Reading an antibody interface on a NifU domain, mutant by mutant

A tyrosine on a helix of the target, a bacterial NIF system FeS cluster assembly NifU C-terminal domain-containing protein, lay where both chains of an antibody Fv met its surface. Its side chain offered an aromatic ring for packing and a hydroxyl for hydrogen bonding. All structures and binding effects described here were computed, not measured.

Target sequence: MNETEKQIVEILEKLRPYLQRDGGDVEYVKFEDGIVYVQMLGACVGCASMDSTLKDGIEQILLEEVPGVIGVENIEEYLA

Starting design: VH: EVTLKESGPALVKPTQTLTLTCTFSGFLNPKTDLVIGWIRQPPGKALEWLANIDGADNKYYNPSLKNRLTISKDTSKNQVVLTMTNMDPVDTATYYCARPILFIMTVWGQGTMVTVSS VL: DIQMTQSPSSLSASVGDRVTITCLASEDIKNELAWYQQKPGKAPKLLIYAAMLLKSGVPSRFSGSGSGTDYTLTISSLQPEDFATYYCQQDKSLPSTFGGGTKVEIK

That tyrosine, Tyr18, belonged to a nonpolar patch with Leu15, Leu19, Gly57 and Ile61, bordered by charged residues including Lys14, Arg21, Asp56, Glu64 and Glu65. Antibody residues are marked VH or VL and numbered sequentially along each chain. Each mutant was made from, and compared with, the working design, meaning the best design up to that point.

VH L102R changed a CDR-H3 leucine that rested against target Leu15, Tyr18, Leu19 and Gly57. The result was a large predicted loss. No reliable bound arrangement emerged, probably because arginine brought a charge into nonpolar surroundings that could not compensate for stripping away its water.

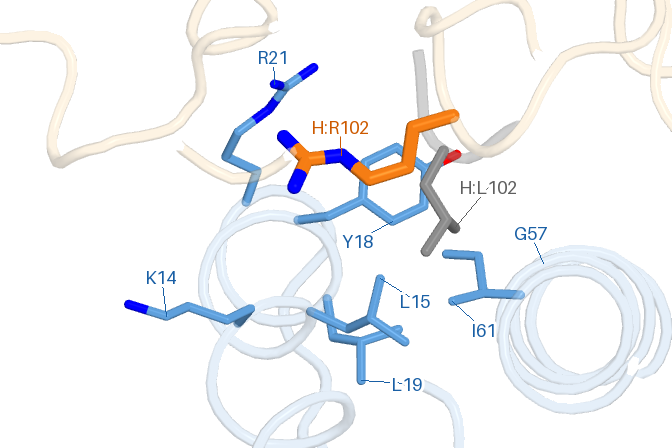
VH L102R is shown with the old side chain in gray, the new one in orange and target residues, including Leu15, Tyr18, Leu19 and Gly57, in blue. Here and below, any dashes link polar atoms that lie close in one sampled model; a bond that most other predictions lack is treated as absent in the text.

In CDR-L2, VL L53F replaced a leucine that touched target Glu10, Ile11 and Lys14. Predicted binding was much weaker. The antibody could not be placed with confidence, and the rigid ring may have been too bulky to lie against this helix.

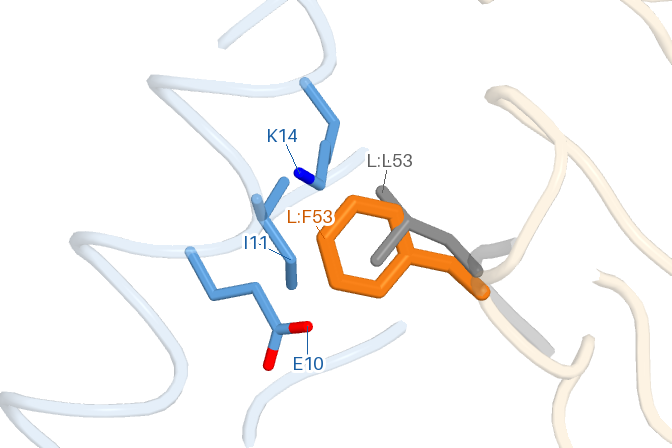
VL L53F is overlaid on the working design's pose beside target Glu10, Ile11 and Lys14.

VH I101Y altered the CDR-H3 isoleucine lying against target Gly57, Gln60 and Ile61. This mutant underperformed badly in silico, and its binding geometry was uncertain. A glycine lets a partner approach a helix closely, so there was plausibly room for isoleucine but not for tyrosine.

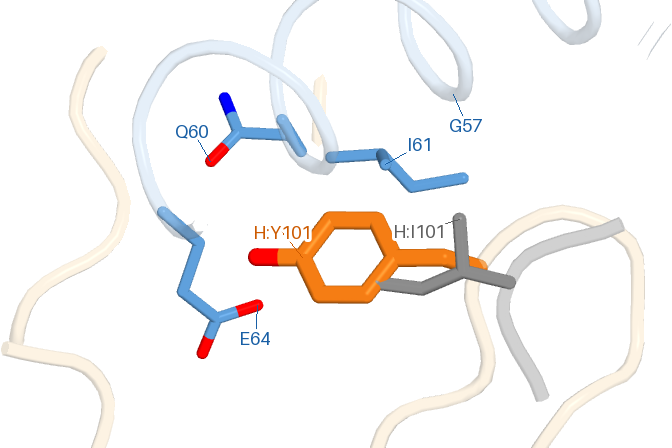
VH I101Y is shown with target Gly57, Gln60, Ile61 and Glu64.

The double mutant VH I104E/VL L94F changed a CDR-H3 isoleucine touching target Tyr18 and a CDR-L3 leucine touching target Arg21. The pair was predicted to destabilize the complex severely, and gave no trustworthy structure. Burying a carboxylate near the tyrosine was a likely cost, although the phenylalanine could also have contributed.

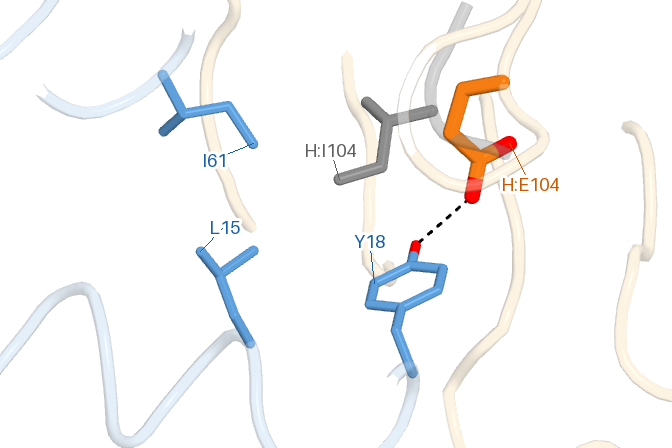
VH I104E is shown near target Leu15, Tyr18 and Ile61.

VH D33N/VL E32D neutralized a CDR-H1 aspartate near the similarly charged target Asp56 and shortened a CDR-L1 glutamate that leaned on target Pro17 and Tyr18. Together they produced a large predicted loss. With no dependable model of the complex, neither mutation could be singled out, though the shorter VL side chain may have fallen short of its partners.

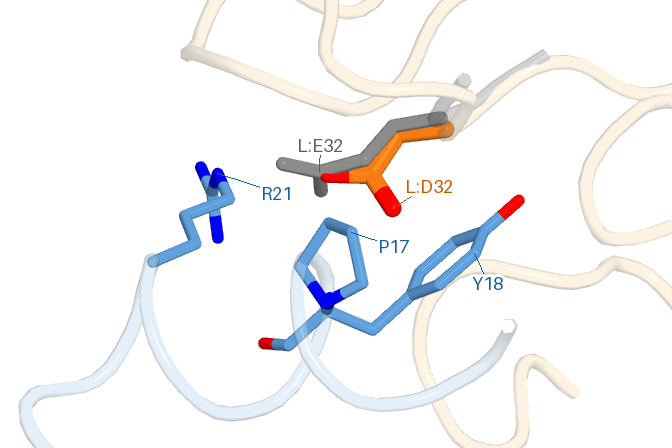
VL E32D is overlaid on the working design's pose with target Pro17, Tyr18 and Arg21.

VL L33M/Y49R involved a CDR-L1 leucine that only grazed target Tyr18 and a framework tyrosine that covered target Leu15, Ile61 and Glu65. The mutant underperformed in silico, and its placement was unresolved. Arginine might seem suited to the nearby glutamate, but it probably replaced the ring's nonpolar packing poorly. The methionine's share was unknown.

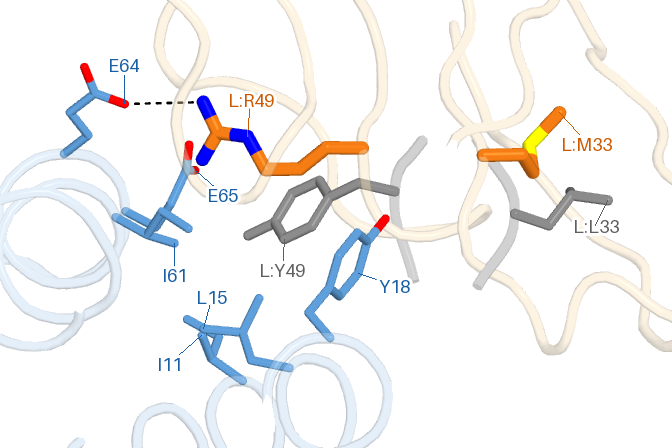
VL L33M/Y49R is shown with target residues including Leu15, Tyr18, Ile61 and Glu65.

VL L53N put a polar amide in place of the leucine beside target Glu10, Ile11 and Lys14. Predicted binding was far weaker, with no convincing bound structure. Asparagine roughly resembles leucine in shape, which suggested that this position also needed hydrophobic character.

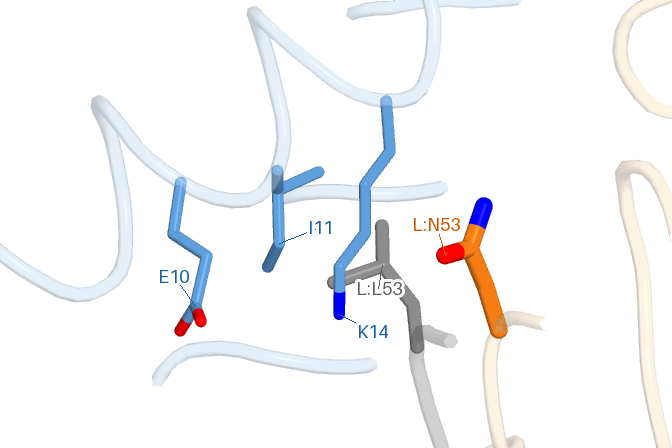
VL L53N is shown beside target Glu10, Ile11 and Lys14.

VH L102F exchanged the leucine on target Leu15, Tyr18, Leu19 and Gly57 for an aromatic residue. It gave a predicted gain and became the working design. The phenylalanine kept those partners and reached target Thr53, Ile58 and Ile61, while its backbone hydrogen-bonded to target Arg21. Elsewhere, VH Arg99 gained a salt bridge to target Glu64, and VL Asp91 settled against target Tyr18. The larger nonpolar side chain apparently filled the space between the helices more completely.

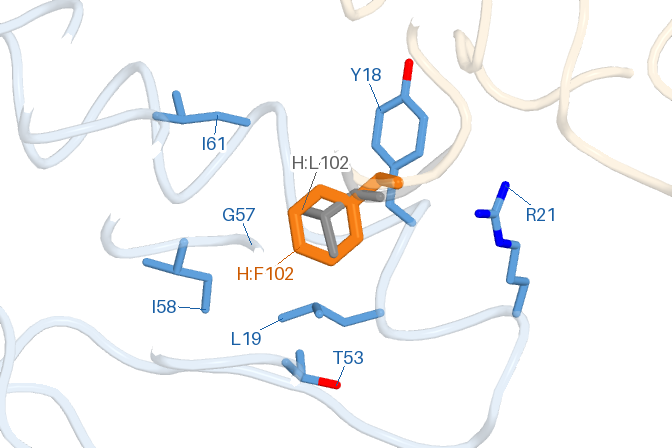
VH L102F is shown among target Tyr18, Leu19, Arg21, Thr53, Gly57, Ile58 and Ile61.

VL L53I swapped the leucine contacting target Glu10, Ile11 and Lys14 for its isomer. The predicted loss was large. Isoleucine still touched Ile11 and Lys14 but no longer Glu10, and a hydrogen bond from VL Ser56 to target Glu65 disappeared. Branching closer to the backbone may have shifted the loop. Taken with phenylalanine and asparagine, this implied a need for leucine's particular shape as well as its nonpolarity.

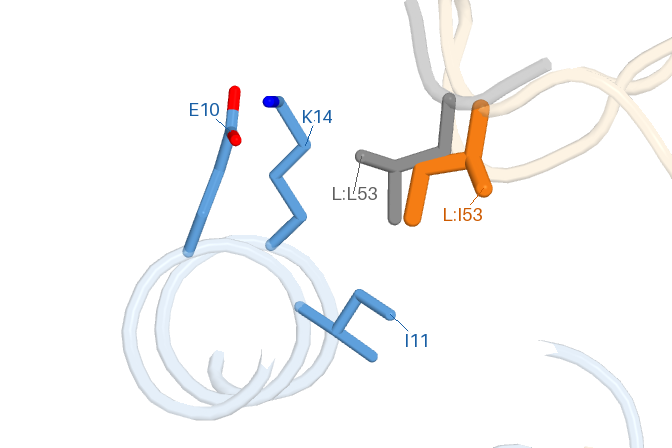
VL L53I is shown with target Glu10, Ile11 and Lys14.

VH D33Y placed an aromatic ring where aspartate had faced target Asp56. Predicted binding was weaker. The tyrosine lay against Asp56 and VL Ser56 gained contact with target Glu65, but the backbone hydrogen bond between VH Phe102 and target Arg21 was lost. Accommodating the ring may have cost more than removing the charge repulsion saved.

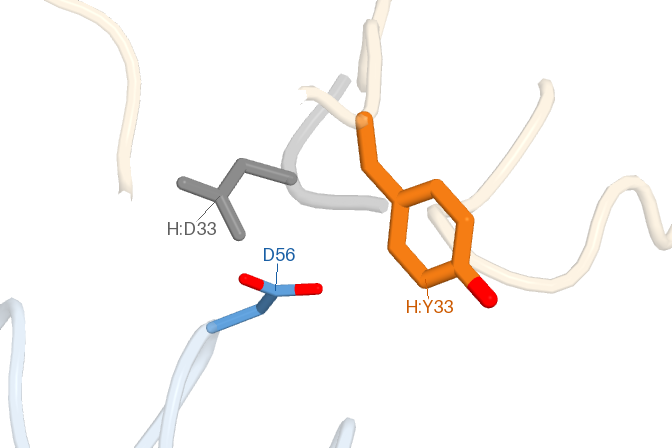
VH D33Y is shown next to target Asp56.

In CDR-L3, VL D91W replaced an aspartate that touched target Tyr18 and held target Arg21 through a salt bridge and a backbone hydrogen bond. The mutation was predicted to destabilize the complex greatly. New contacts could not be assigned reliably, but tryptophan removed the complementary charge and probably crowded both target residues.

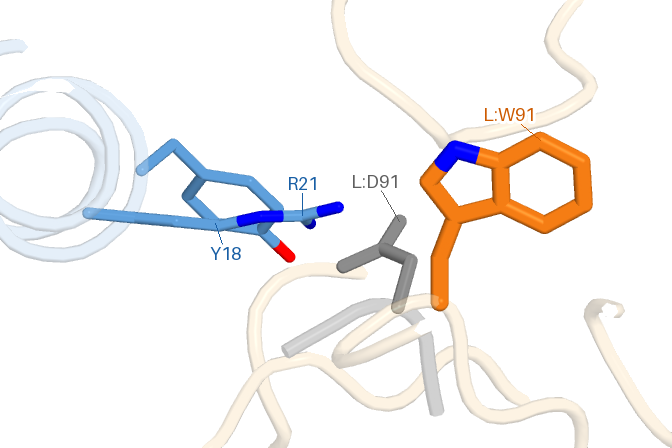
VL D91W is shown with target Tyr18 and Arg21.

VH D33N, this time alone, converted the aspartate near target Asp56 into an amide. It outperformed the working design in silico and was carried forward. The asparagine touched Asp56 and hydrogen-bonded to it. VH Val35 also reached Asp56, while VH Phe102 lost contact with target Ile61. A repulsion had seemingly become an attraction without tyrosine's bulk. This pointed to VL E32D as the likely problem in the earlier pair, although that mutant had also lacked VH Phe102.

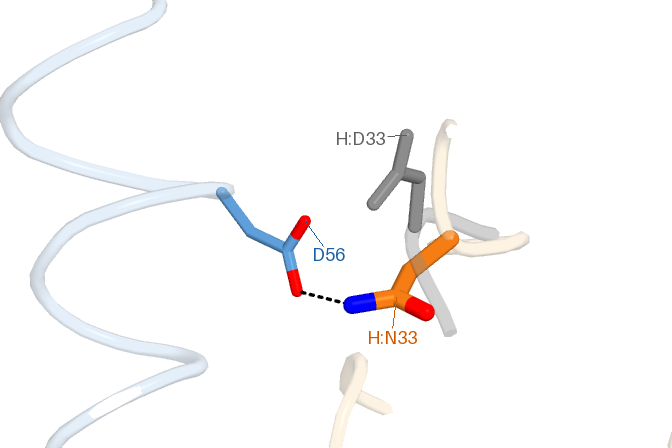
VH D33N is shown next to target Asp56.

VH A56F/F102V enlarged a CDR-H2 alanine touching target Ala48 and shrank the phenylalanine seated among target Leu15, Tyr18, Leu19, Thr53, Gly57 and Ile58. A large predicted loss followed, without a well-defined complex. Valine probably left the hydrophobic site underfilled, but a clash from the new CDR-H2 ring could not be excluded.

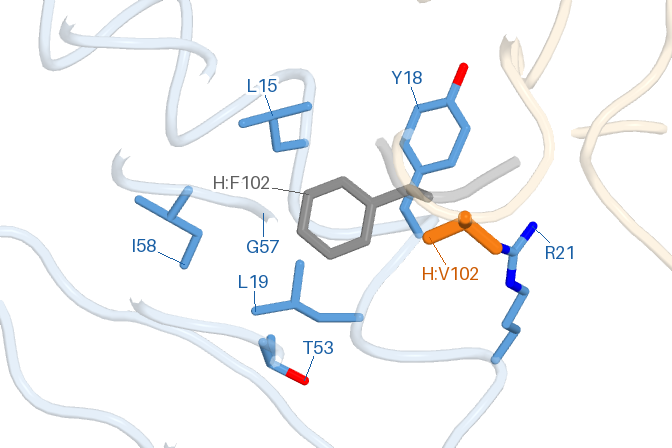
VH F102V is overlaid on the working design's pose among target residues including Leu15, Tyr18, Leu19 and Ile58.

VL M52S/S96A changed a CDR-L2 methionine lying along target Lys14 and a CDR-L3 serine with no persistent target contact. Predicted binding was stronger, and both mutations entered the working design. VL Ser52 hydrogen-bonded to Lys14, whereas VL Ala96 made no lasting contact. New hydrogen bonds joined VL Asp91 to target Tyr18 and the VL Lys92 backbone to target Arg21, and VH Phe102 regained target Ile61. In exchange, VH Val35 left target Asp56, the VL Ala50 backbone lost its hydrogen bond to Tyr18, and VL Asp91 lost its salt bridge to Arg21. A small polar partner may have suited the lysine, but an indirect effect of the alanine remained possible.

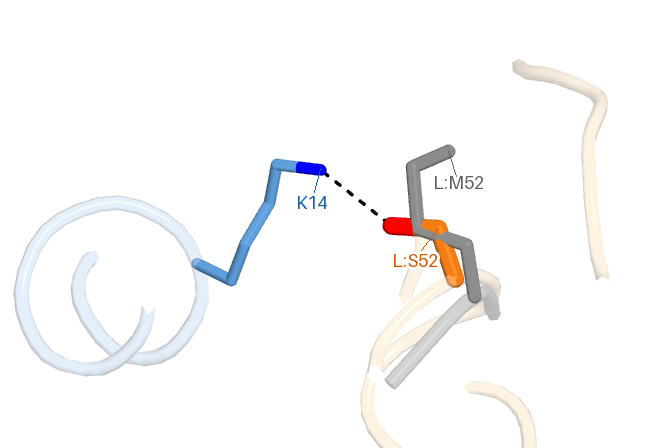
VL M52S is shown beside target Lys14.

VL A50S added a hydroxyl to a CDR-L2 alanine that touched target Lys14. The mutant underperformed in silico by a wide margin. Serine still touched Lys14, so the contacts did not explain the result. One possibility was that the hydroxyl was buried without a hydrogen-bonding partner.

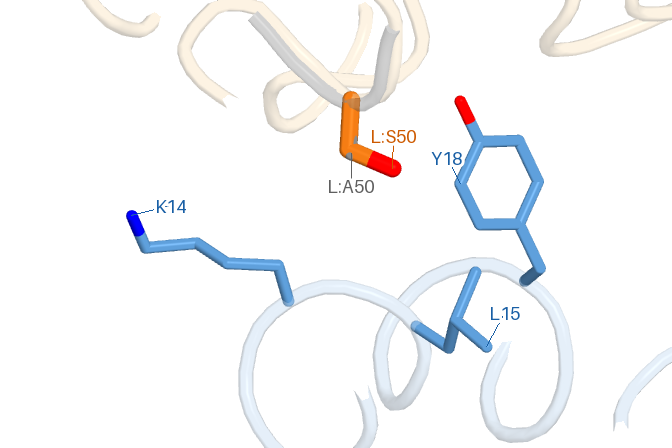
VL A50S is shown with target Lys14, Leu15 and Tyr18.

The best design overall combined VH D33N/L102F with VL M52S/S96A. Its predicted binding was much stronger than that of the starting design, and its interface was modelled with confidence.

Final design: VH: EVTLKESGPALVKPTQTLTLTCTFSGFLNPKTNLVIGWIRQPPGKALEWLANIDGADNKYYNPSLKNRLTISKDTSKNQVVLTMTNMDPVDTATYYCARPIFFIMTVWGQGTMVTVSS VL: DIQMTQSPSSLSASVGDRVTITCLASEDIKNELAWYQQKPGKAPKLLIYAASLLKSGVPSRFSGSGSGTDYTLTISSLQPEDFATYYCQQDKSLPATFGGGTKVEIK

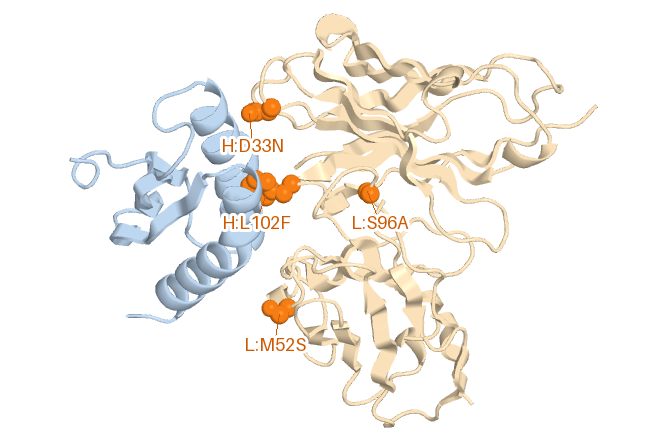
The whole final complex is shown with the target in pale blue, the antibody in pale orange and the side chains of VH D33N/L102F and VL M52S/S96A as orange spheres.

Against this target, the predictions favored a closely fitted hydrophobic center supplied by CDR-H3. VH Phe102 lay between the helices, flanked by VH Ile101 over target Gly57 and VH Ile104 against target Tyr18. VL Leu53 and VL Tyr49 extended the packing toward target Ile11 and Ile61. Around that center, the predictions favored matched polar partners: a small neutral amide at VH 33 for target Asp56, VL Glu32 and VL Asp91 for target Tyr18 and Arg21, and VH Arg99 and VL Lys55 for the target's acidic edge at Glu64 and Glu65. Serine at VL 52, facing target Lys14, was favored too, though tested only alongside VL Ala96.

The predictions argued against arginine at VH 102, large rings at VH 33, VH 101 and VL 91, and, less directly, against shrinking VH Phe102, shortening VL Glu32 or putting a charge at VH 104 or VL 49. They also favored leaving VL Leu53 and VL Ala50 untouched, since even conservative mutations there brought large predicted losses.